# Side-chain replacements in an antibody Fv against a Brevibacillus ArpU family regulator

The starting design was an antibody Fv modelled against a largely helical surface of an ArpU family transcriptional regulator from Brevibacillus. All structures and binding changes were computed predictions, not laboratory measurements.

Target: MRALVDKTTFKTVEEMLKQAQFLKYINLVGVAEDKQLDDEIVLQRKQFVERIEKAVALLAPKEIRLITERYLSQDGNYVKDYEVYEAMQISQFTYYKYKNKSMKKLAEILGISSEVPDSHWCPLCNRGVTSERG

Starting design: VH: QVQLVESGGGVVQPGRSLRLSCAASGFTFSINIDHWVRQAPGKGLEWVAVIINIGNNKYSVDSVKGRFTISRDNSKNTLFLQMNSLRAEDTAVYYCAKHQGDEDNGSDFYVWGQGTTVTVSS VL: QSVLTQPPSVSAAPGQKVTISCSGSSSNIGVFDVSWYQQLPGTAPKLLIYDDDKRPSGIPDRFSGSKSGTSTTLGITGLQTGDEADYYCGTRDYSSFSLVFGGGTKLTVL

Backbone model:
């Protein structure tokens, strides 16, 4: 049996991927409605997206495709696991094997372990004000 | 089957430029990971640069940063290395390496070309 | 200095076996699969081992790979004079975001 990443680590990596997709999407569509963001927050968000993209780029090609299609679609839509493995033309078993391997590697590359991760970092938060956009 | 052919090598003086090409024939992926790797005469393998089309990411070894630029023409399935301000230590055989999956077990490995020789001497 | 450490040379007689070590770190061999390459004199490198221990089609089973922690080993049994070559380990590295290689090991078959 292949070792799996623990549930908390998996959820942390998954949330980081979702945050990166959202930040990439709002930049793509040109939504810059909050003029209260200072340059430091804008830079931190850009650096976060770059950190995630660099980490994904170190995966194997089938793993890159899996993670990108599942989590990082440029249209911002949620994509389900079965939609990805049907598009990749692989079995559900093979898909989850690749997904688990990918998430374990991403955790290692991003420095997410059984220790307390940077799960409190929120690229959408600033100076005690949290805003969300639909 | 992917096949790789490098070209554009030659003998040049220090400070000059060359542009290497690597034409790939056969299968095309939507995700591409392409490398340049070089080998100086009598020396080992040295990674030079990678281009990955996710997020338009490019990375290179420190010794060539600012001088070499990796790029790709997806419509022609061709990888490039623009080499400016060449130095004697850039003398090497340059290989392109393209990541390739296989059907047997979802494994990954690289396909390599036969190399193109760059000689920088005065 | 190469990122991965290999002995500079090994030698053995025809028919014997030899192992070639490759040492790395948690940012490379500890996370990513290792490949081994054979380079015969005057030729391009040829893939011998991928995914730590798998052989491409056409590579005889007297070539083997193994990995433990941050180290990997290439094994060659039944040495032939045609095995005389340079051997390289290679993998990905997340601290430099690159491929990294060992310095190479020259195998001499005496």
């Amino acid at each position: 049996m292949r070792a799996l990443v623990d549930k908390t680590t998996f959820k942390t990596v998954e949330e980081m991927l979702k945050q990166a997709q959202f930040l990439k999407y709002i930049n793509l569509v040109g939504v810059a409605e909050d003029k209260q963001l200072d340059d430091e927050i804008v830079l931190q968000r850009k650096q976060f997206v770059e950190r995630i993209e660099k980490a994904v780029a170190l995966l194997a090609p089938k793993e890159i495709r899996l993670i990108t299609e599942r989590y990082l679609s440029q249209d911002g839509n949620y994509v389900k696991d079965y939609e990805v493995y049907e598009a990749m033309q692989i079995s559900q078993f093979t898909y989850y094997k690749y997904k688990n391997k990918s998430m374990k590697k991403l955790a290692e590359i991003l420095g997410i372990s059984s220790e307390v991760p940077d799960s409190h970092w929120c690229p959408l938060c600033n100076r005690g004000v949290t805003s969300e956009r639909g | 089957q992917v096949q790789l052919v490098e070209s554009g090598g030659g003998v040049v003086q220090p400070g000059r430029s060359l542009r290497l090409s690597c034409a790939a024939s056969g299968f095309t992926f939507s995700i591409n990971i392409d490398h340049w790797v070089r080998q100086a005469p009598g020396k080992g393998l040295e990674w030079v640069a990678v281009i990955i089309n996710i997020g338009n990411n490019k990375y290179s070894v420190d010794s060539v940063k600012g001088r070499f630029t990796i790029s790709r023409d997806n419509s022609k399935n061709t990888l490039f290395l623009q080499m400016n301000s060449l130095r004697a230590e850039d003398t090497a055989v340059y290989y392109c390496a393209k990541h390739q999956g296989d059907e047997d077990n979802g494994s990954d490995f690289y396909v390599w070309g036969q190399g193109t020789t760059v000689t920088v001497s005065s | 200095q190469s990122v991965l450490t290999q002995p500079p040379s090994v030698s053995a007689a025809p028919g014997q076996k030899v192992t070639i070590s490759c040492s790395g770190s948690s940012s490379n061999i500890g996370v990513f699969d290792v490949s081994w390459y054979q380079q015969l004199p005057g030729t391009a490198p040829k893939l011998l081992i991928y995914d730590d221990d798998k052989r491409p089609s056409g590579i005889p089973d007297r070539f083997s790979g193994s990995k433990s922690g941050t180290s990997t080993t290439l094994g060659i049994t039944g040495l032939q004079t045609g095995d005389e070559a340079d051997y390289y380990c290679g993998t990905r590295d997340y601290s430099s975001f690159s491929l990294v290689f060992g310095g190479g090991t020259k195998l001499t078959v005496l």

Numbering is sequential along each chain. H: and L: mark the binder's heavy and light chains, and unprefixed residues are the target's.

The heavy chain covered Lys54, Ala57, Ala60, Pro61, Ile64, Arg65 and Thr68, largely through isoleucines in CDR-H1 and CDR-H2. The light chain set L:Phe32, L:Tyr94 and L:Phe97 against a patch including Leu58 and Ile109. Each variant was compared with the incumbent, the best design up to that point.

## 1. L:F97L

Leucine replaced L:Phe97 in CDR-L3, whose ring rested on Lys54 and Leu58. The result was a large predicted loss. The variant could not be placed reliably on the target, suggesting that hydrophobicity without the ring's breadth was insufficient.

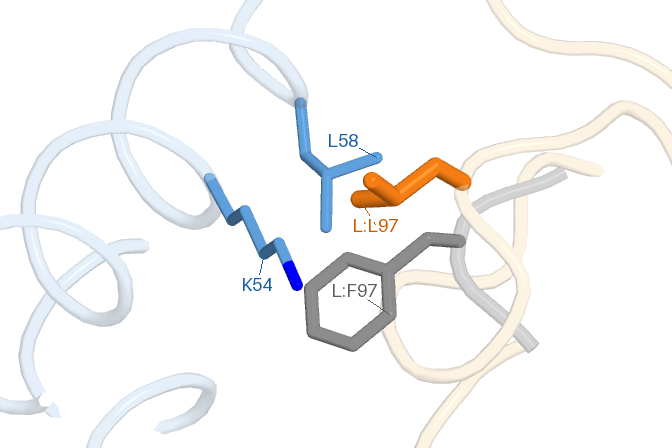
L:F97L is shown with the old side chain gray, the new one orange, and target Lys54 and Leu58 blue. These views use one predicted model apiece and draw its polar contacts as dashes; the description keeps to bonds found in a majority of the models.

## 2. L:F97A

The same ring over Lys54 and Leu58 was cut back to alanine. A large predicted loss followed. Again no dependable pose emerged, plausibly because a methyl group could not cover Leu58 and the aliphatic stem of Lys54.

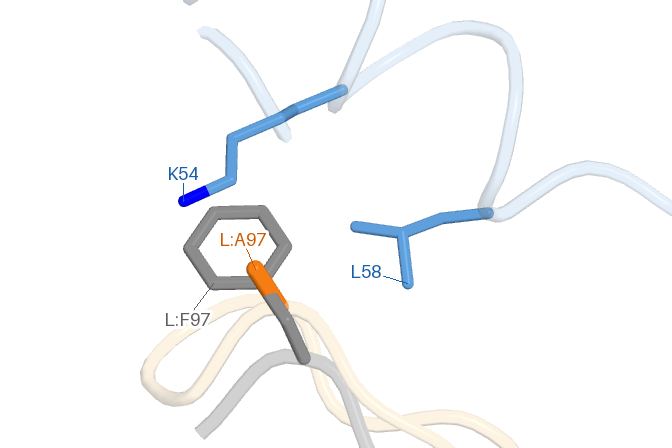
L:F97A is shown beside target Lys54 and Leu58.

## 3. L:R92L

L:Arg92 in CDR-L3, which hydrogen-bonded to the Leu58 backbone and lay near the like-charged Lys105, became leucine. This gave a predicted loss. The leucine lay against Leu58, while L:Val31 and L:Phe32 gained contact with Lys105. The hydrogen bond was probably worth more than the added packing and any relief from repulsion.

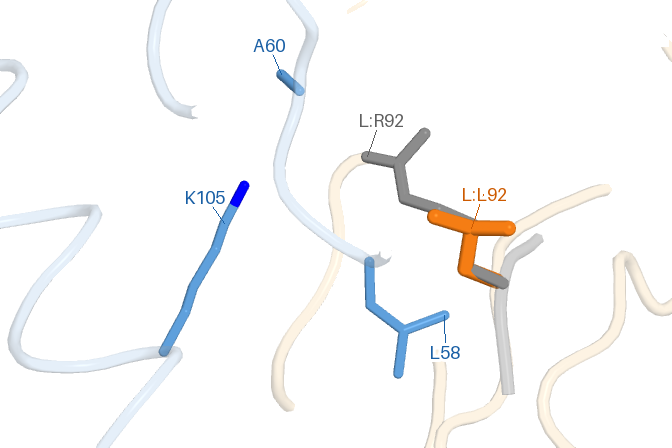
L:R92L is shown with target Leu58, Ala60 and Lys105.

## 4. H:I31F

Phenylalanine replaced H:Ile31, a CDR-H1 residue touching Ile64 and Arg65. The variant showed a predicted loss. The ring retained Ile64 but not Arg65, and H:Ile54 picked up Val56. A compact, branched side chain may have fitted this helix surface better than a flat ring.

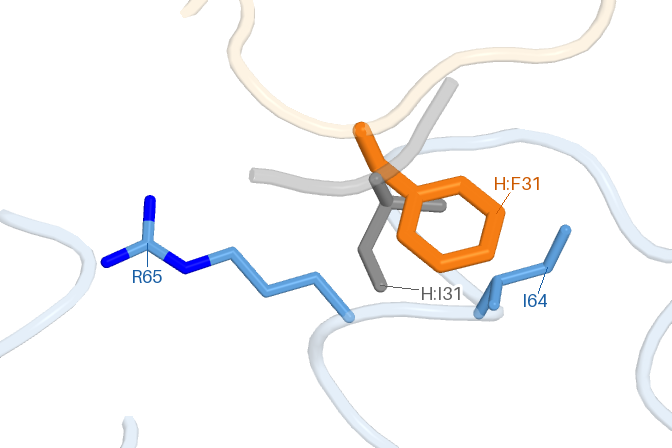
H:I31F is shown with target Ile64 and Arg65.

## 5. L:Y94R

L:Tyr94 in CDR-L3, which leaned on Ile109, was changed to arginine. The predicted loss was large. No reliable binding geometry remained, perhaps because a flexible, charged side chain made a poor cover for the nonpolar Ile109.

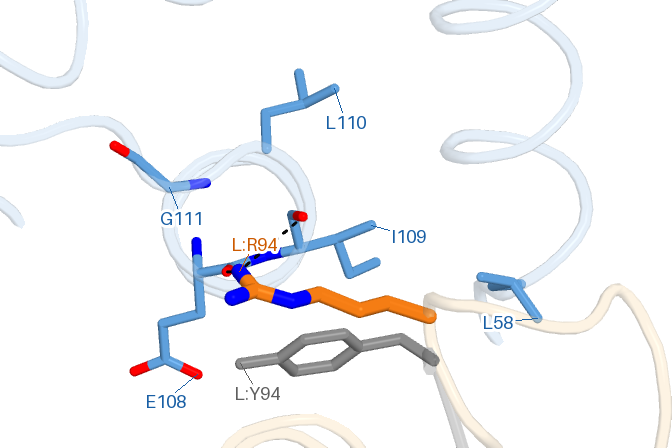
L:Y94R is shown with target Leu58 and Glu108 through Gly111.

## 6. L:Y94L

Leucine took the place of the same tyrosine against Ile109. This too produced a large predicted loss, and the pose was uncertain. Since neither a charged nor an aliphatic residue served, the position appeared to need tyrosine's ring, its hydroxyl, or both.

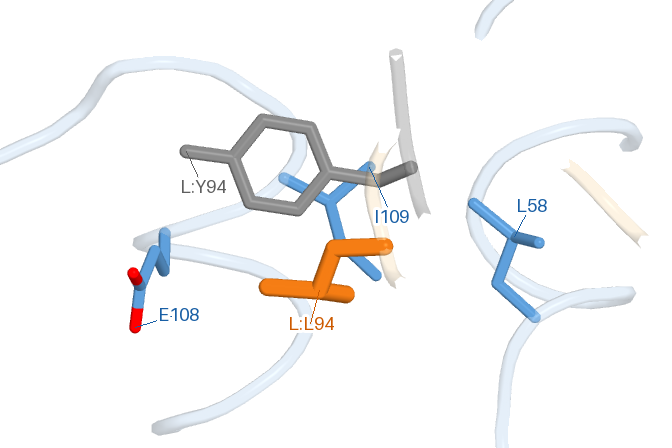
L:Y94L is shown with target Leu58, Glu108 and Ile109.

## 7. L:V31N

L:Val31 in CDR-L1, which sat against Glu108, became asparagine. The replacement brought a predicted gain and was carried forward in the new incumbent.

L:Asn31 still touched Glu108. Elsewhere, L:Tyr94 formed a hydrogen bond to Glu108, H:Asn57 formed one to the Glu53 backbone, and H:Ile31 reached Pro61. An amide likely suited the neighbouring carboxylate better than valine's methyl groups, although the benefit may also have come from small adjustments across both chains.

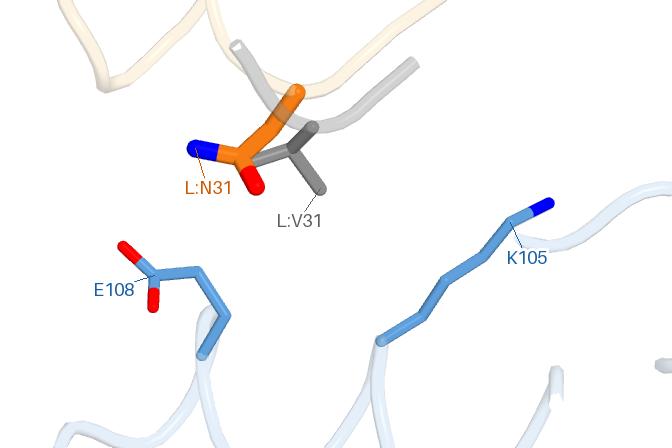
L:V31N is shown with target Lys105 and Glu108.

## 8. L:R92W

Tryptophan replaced L:Arg92, which in the incumbent both lay against Leu58 and hydrogen-bonded to its backbone. The outcome was a large predicted loss, with no trustworthy pose. Like leucine, tryptophan presumably could not reproduce arginine's backbone bond, and its rigid bulk may also have crowded the site.

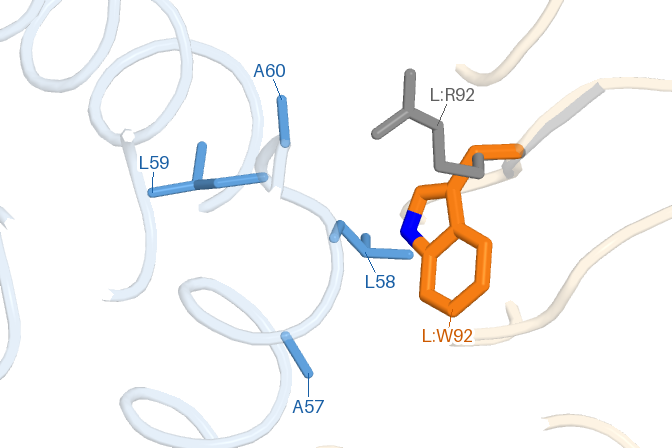
The L:R92W variant is laid onto the earlier design's pose, beside target Ala57 through Ala60.

## 9. H:I33Q

H:Ile33 in CDR-H1, in contact with Pro61 and Ile64, was changed to glutamine. A predicted loss resulted. The binder shifted, leaving the glutamine only grazing Leu58. H:Ile52 parted from Ile64, and H:Asn57 lost its bond to the Glu53 backbone. The nonpolar patch at Pro61 and Ile64 seemed to need a hydrophobic partner to hold the heavy chain in place.

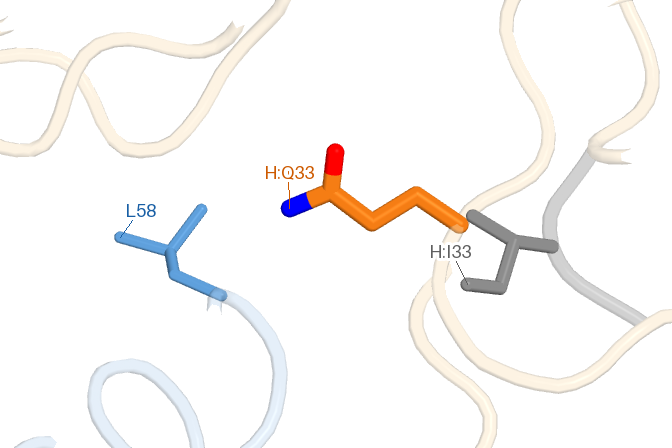
H:I33Q is shown near target Leu58, with the old binder laid onto the new pose.

## 10. H:N57R

Arginine replaced H:Asn57 in CDR-H2, which touched Glu53 and hydrogen-bonded to its backbone. The variant suffered a large predicted loss.

The arginine nevertheless formed a salt bridge with Glu53, contacted Val56 and Ala57, and hydrogen-bonded to Thr68, so its own contacts did not explain the result. The bond from L:Tyr94 to Glu108 disappeared, hinting that accommodating the long, charged side chain disturbed the light chain's fit.

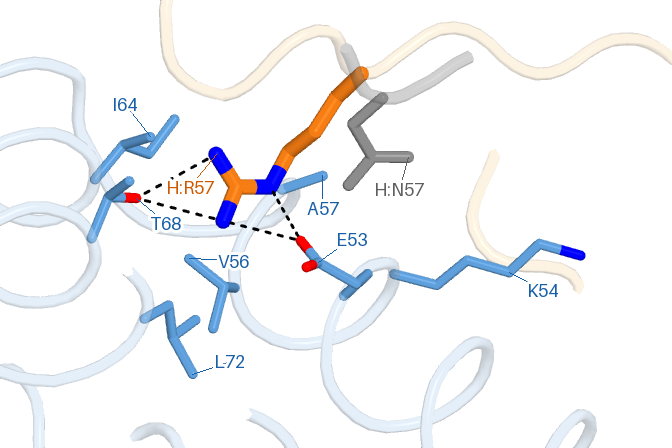
H:N57R is shown among target residues including Glu53, Val56, Ala57 and Thr68.

## 11. H:D104Q

H:Asp104 in CDR-H3, which had only marginal contact with Tyr98, became glutamine. This caused a large predicted loss. The glutamine found no consistent partner, while L:Arg92 gained a hydrogen bond to the Leu59 backbone. These contacts left the loss unexplained. Aspartate may have supported the loop's shape or complemented nearby positive charge.

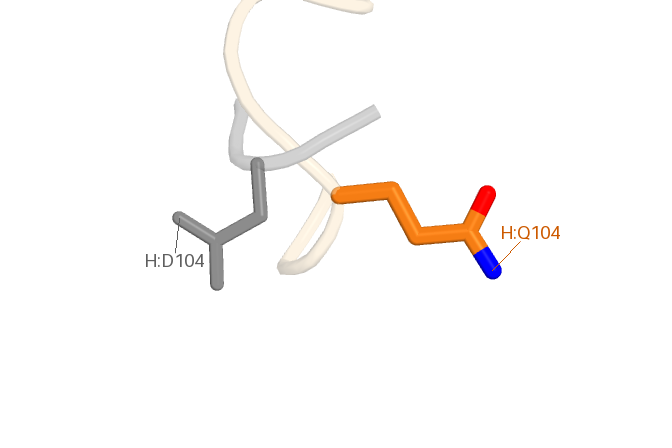
H:D104Q is shown with the old binder laid onto the new pose and no target residue close enough to draw.

## 12. L:F97L

Leucine again replaced L:Phe97, now in the design carrying L:Asn31, where the ring spanned Lys54, Ala55 and Leu58. Once more the predicted loss was large. Leucine reached only Lys54, and L:Tyr94 lost its bond to Glu108, although L:Arg92 gained one to the Leu59 backbone. This supported the inference that the full ring was needed to bridge neighbouring helical turns.

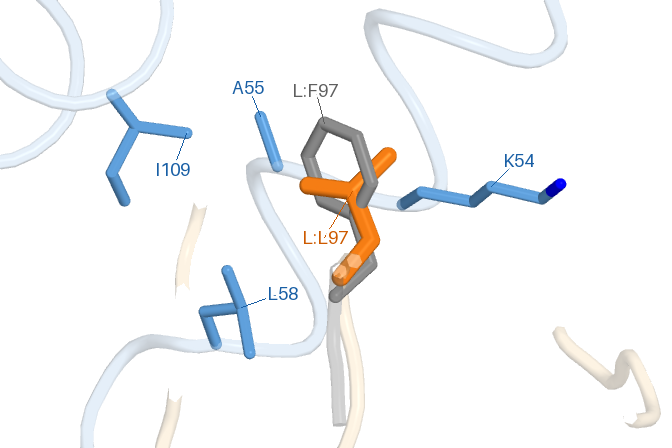
L:F97L is shown with target Lys54, Ala55, Leu58 and Ile109.

## 13. L:D93E

L:Asp93 in CDR-L3, which merely brushed Leu58, was lengthened to glutamate. A large predicted loss ensued, and the complex could not be modelled with confidence. So slight a contact offered no explanation. With charge unchanged, the extra methylene may have distorted the loop between L:Arg92 and L:Tyr94.

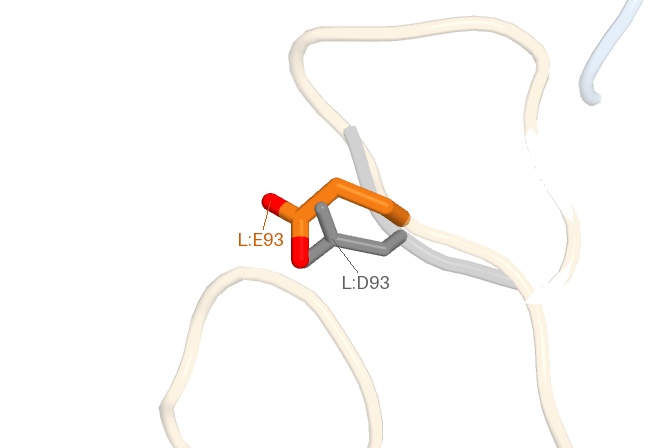
The L:D93E variant is laid onto the earlier design's pose, with no target residue near enough to draw.

## 14. H:N57L

Leucine replaced H:Asn57, the CDR-H2 residue that lay against Glu53 and bonded to its backbone. This yielded a predicted gain, and the variant became the incumbent.

The leucine gave up the hydrogen bond but kept contact with Glu53 and added Ala57. Taken with the arginine result, this suggested that the site favored moderately sized nonpolar packing over polar bonds, which must compete with water.

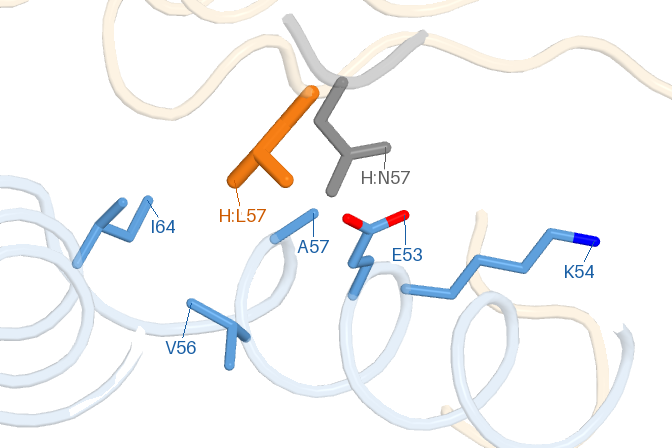
H:N57L is shown with target Glu53, Lys54, Val56, Ala57 and Ile64.

## The resulting design and the target's preferences

The best design carried L:V31N and H:N57L. It showed a large predicted gain over the start, with a confidently modelled interface.

Final design: VH: QVQLVESGGGVVQPGRSLRLSCAASGFTFSINIDHWVRQAPGKGLEWVAVIINIGNLKYSVDSVKGRFTISRDNSKNTLFLQMNSLRAEDTAVYYCAKHQGDEDNGSDFYVWGQGTTVTVSS VL: QSVLTQPPSVSAAPGQKVTISCSGSSSNIGNFDVSWYQQLPGTAPKLLIYDDDKRPSGIPDRFSGSKSGTSTTLGITGLQTGDEADYYCGTRDYSSFSLVFGGGTKLTVL

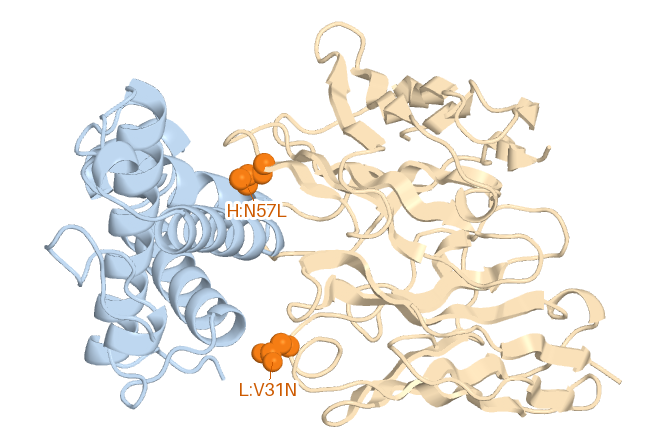
The whole final complex is shown with the target pale blue, the binder pale orange, and the side chains changed by L:V31N and H:N57L as orange spheres.

On the light chain, the predictions favored aromatic cover secured by hydrogen bonds. L:Phe97 spanned Lys54, Ala55 and Leu58, L:Tyr94 covered Ile109 while bonding to Glu108, and L:Arg92 held the Leu58 backbone. The small, polar L:Asn31 hydrogen-bonded to Glu108 in the final model and shared a backbone hydrogen bond with Lys105.

On the heavy chain, they favored branched aliphatic residues: H:Ile31 and H:Ile33 around Pro61, and H:Leu57 over Glu53 and Ala57. The acidic H:Asp104, salt-bridged to Lys62 in the final model, was also preferred. Other contacting residues, including L:Phe32, H:Ile52, H:Ile54 and H:Tyr59, were not varied.

The predictions disfavored removing the CDR-L3 rings, exchanging L:Arg92 for hydrophobic residues, and placing phenylalanine at H:31, glutamine at H:33 or arginine at H:57. They also argued for retaining L:Asp93 and H:Asp104, where even modest replacements were costly despite little initial contact with the target.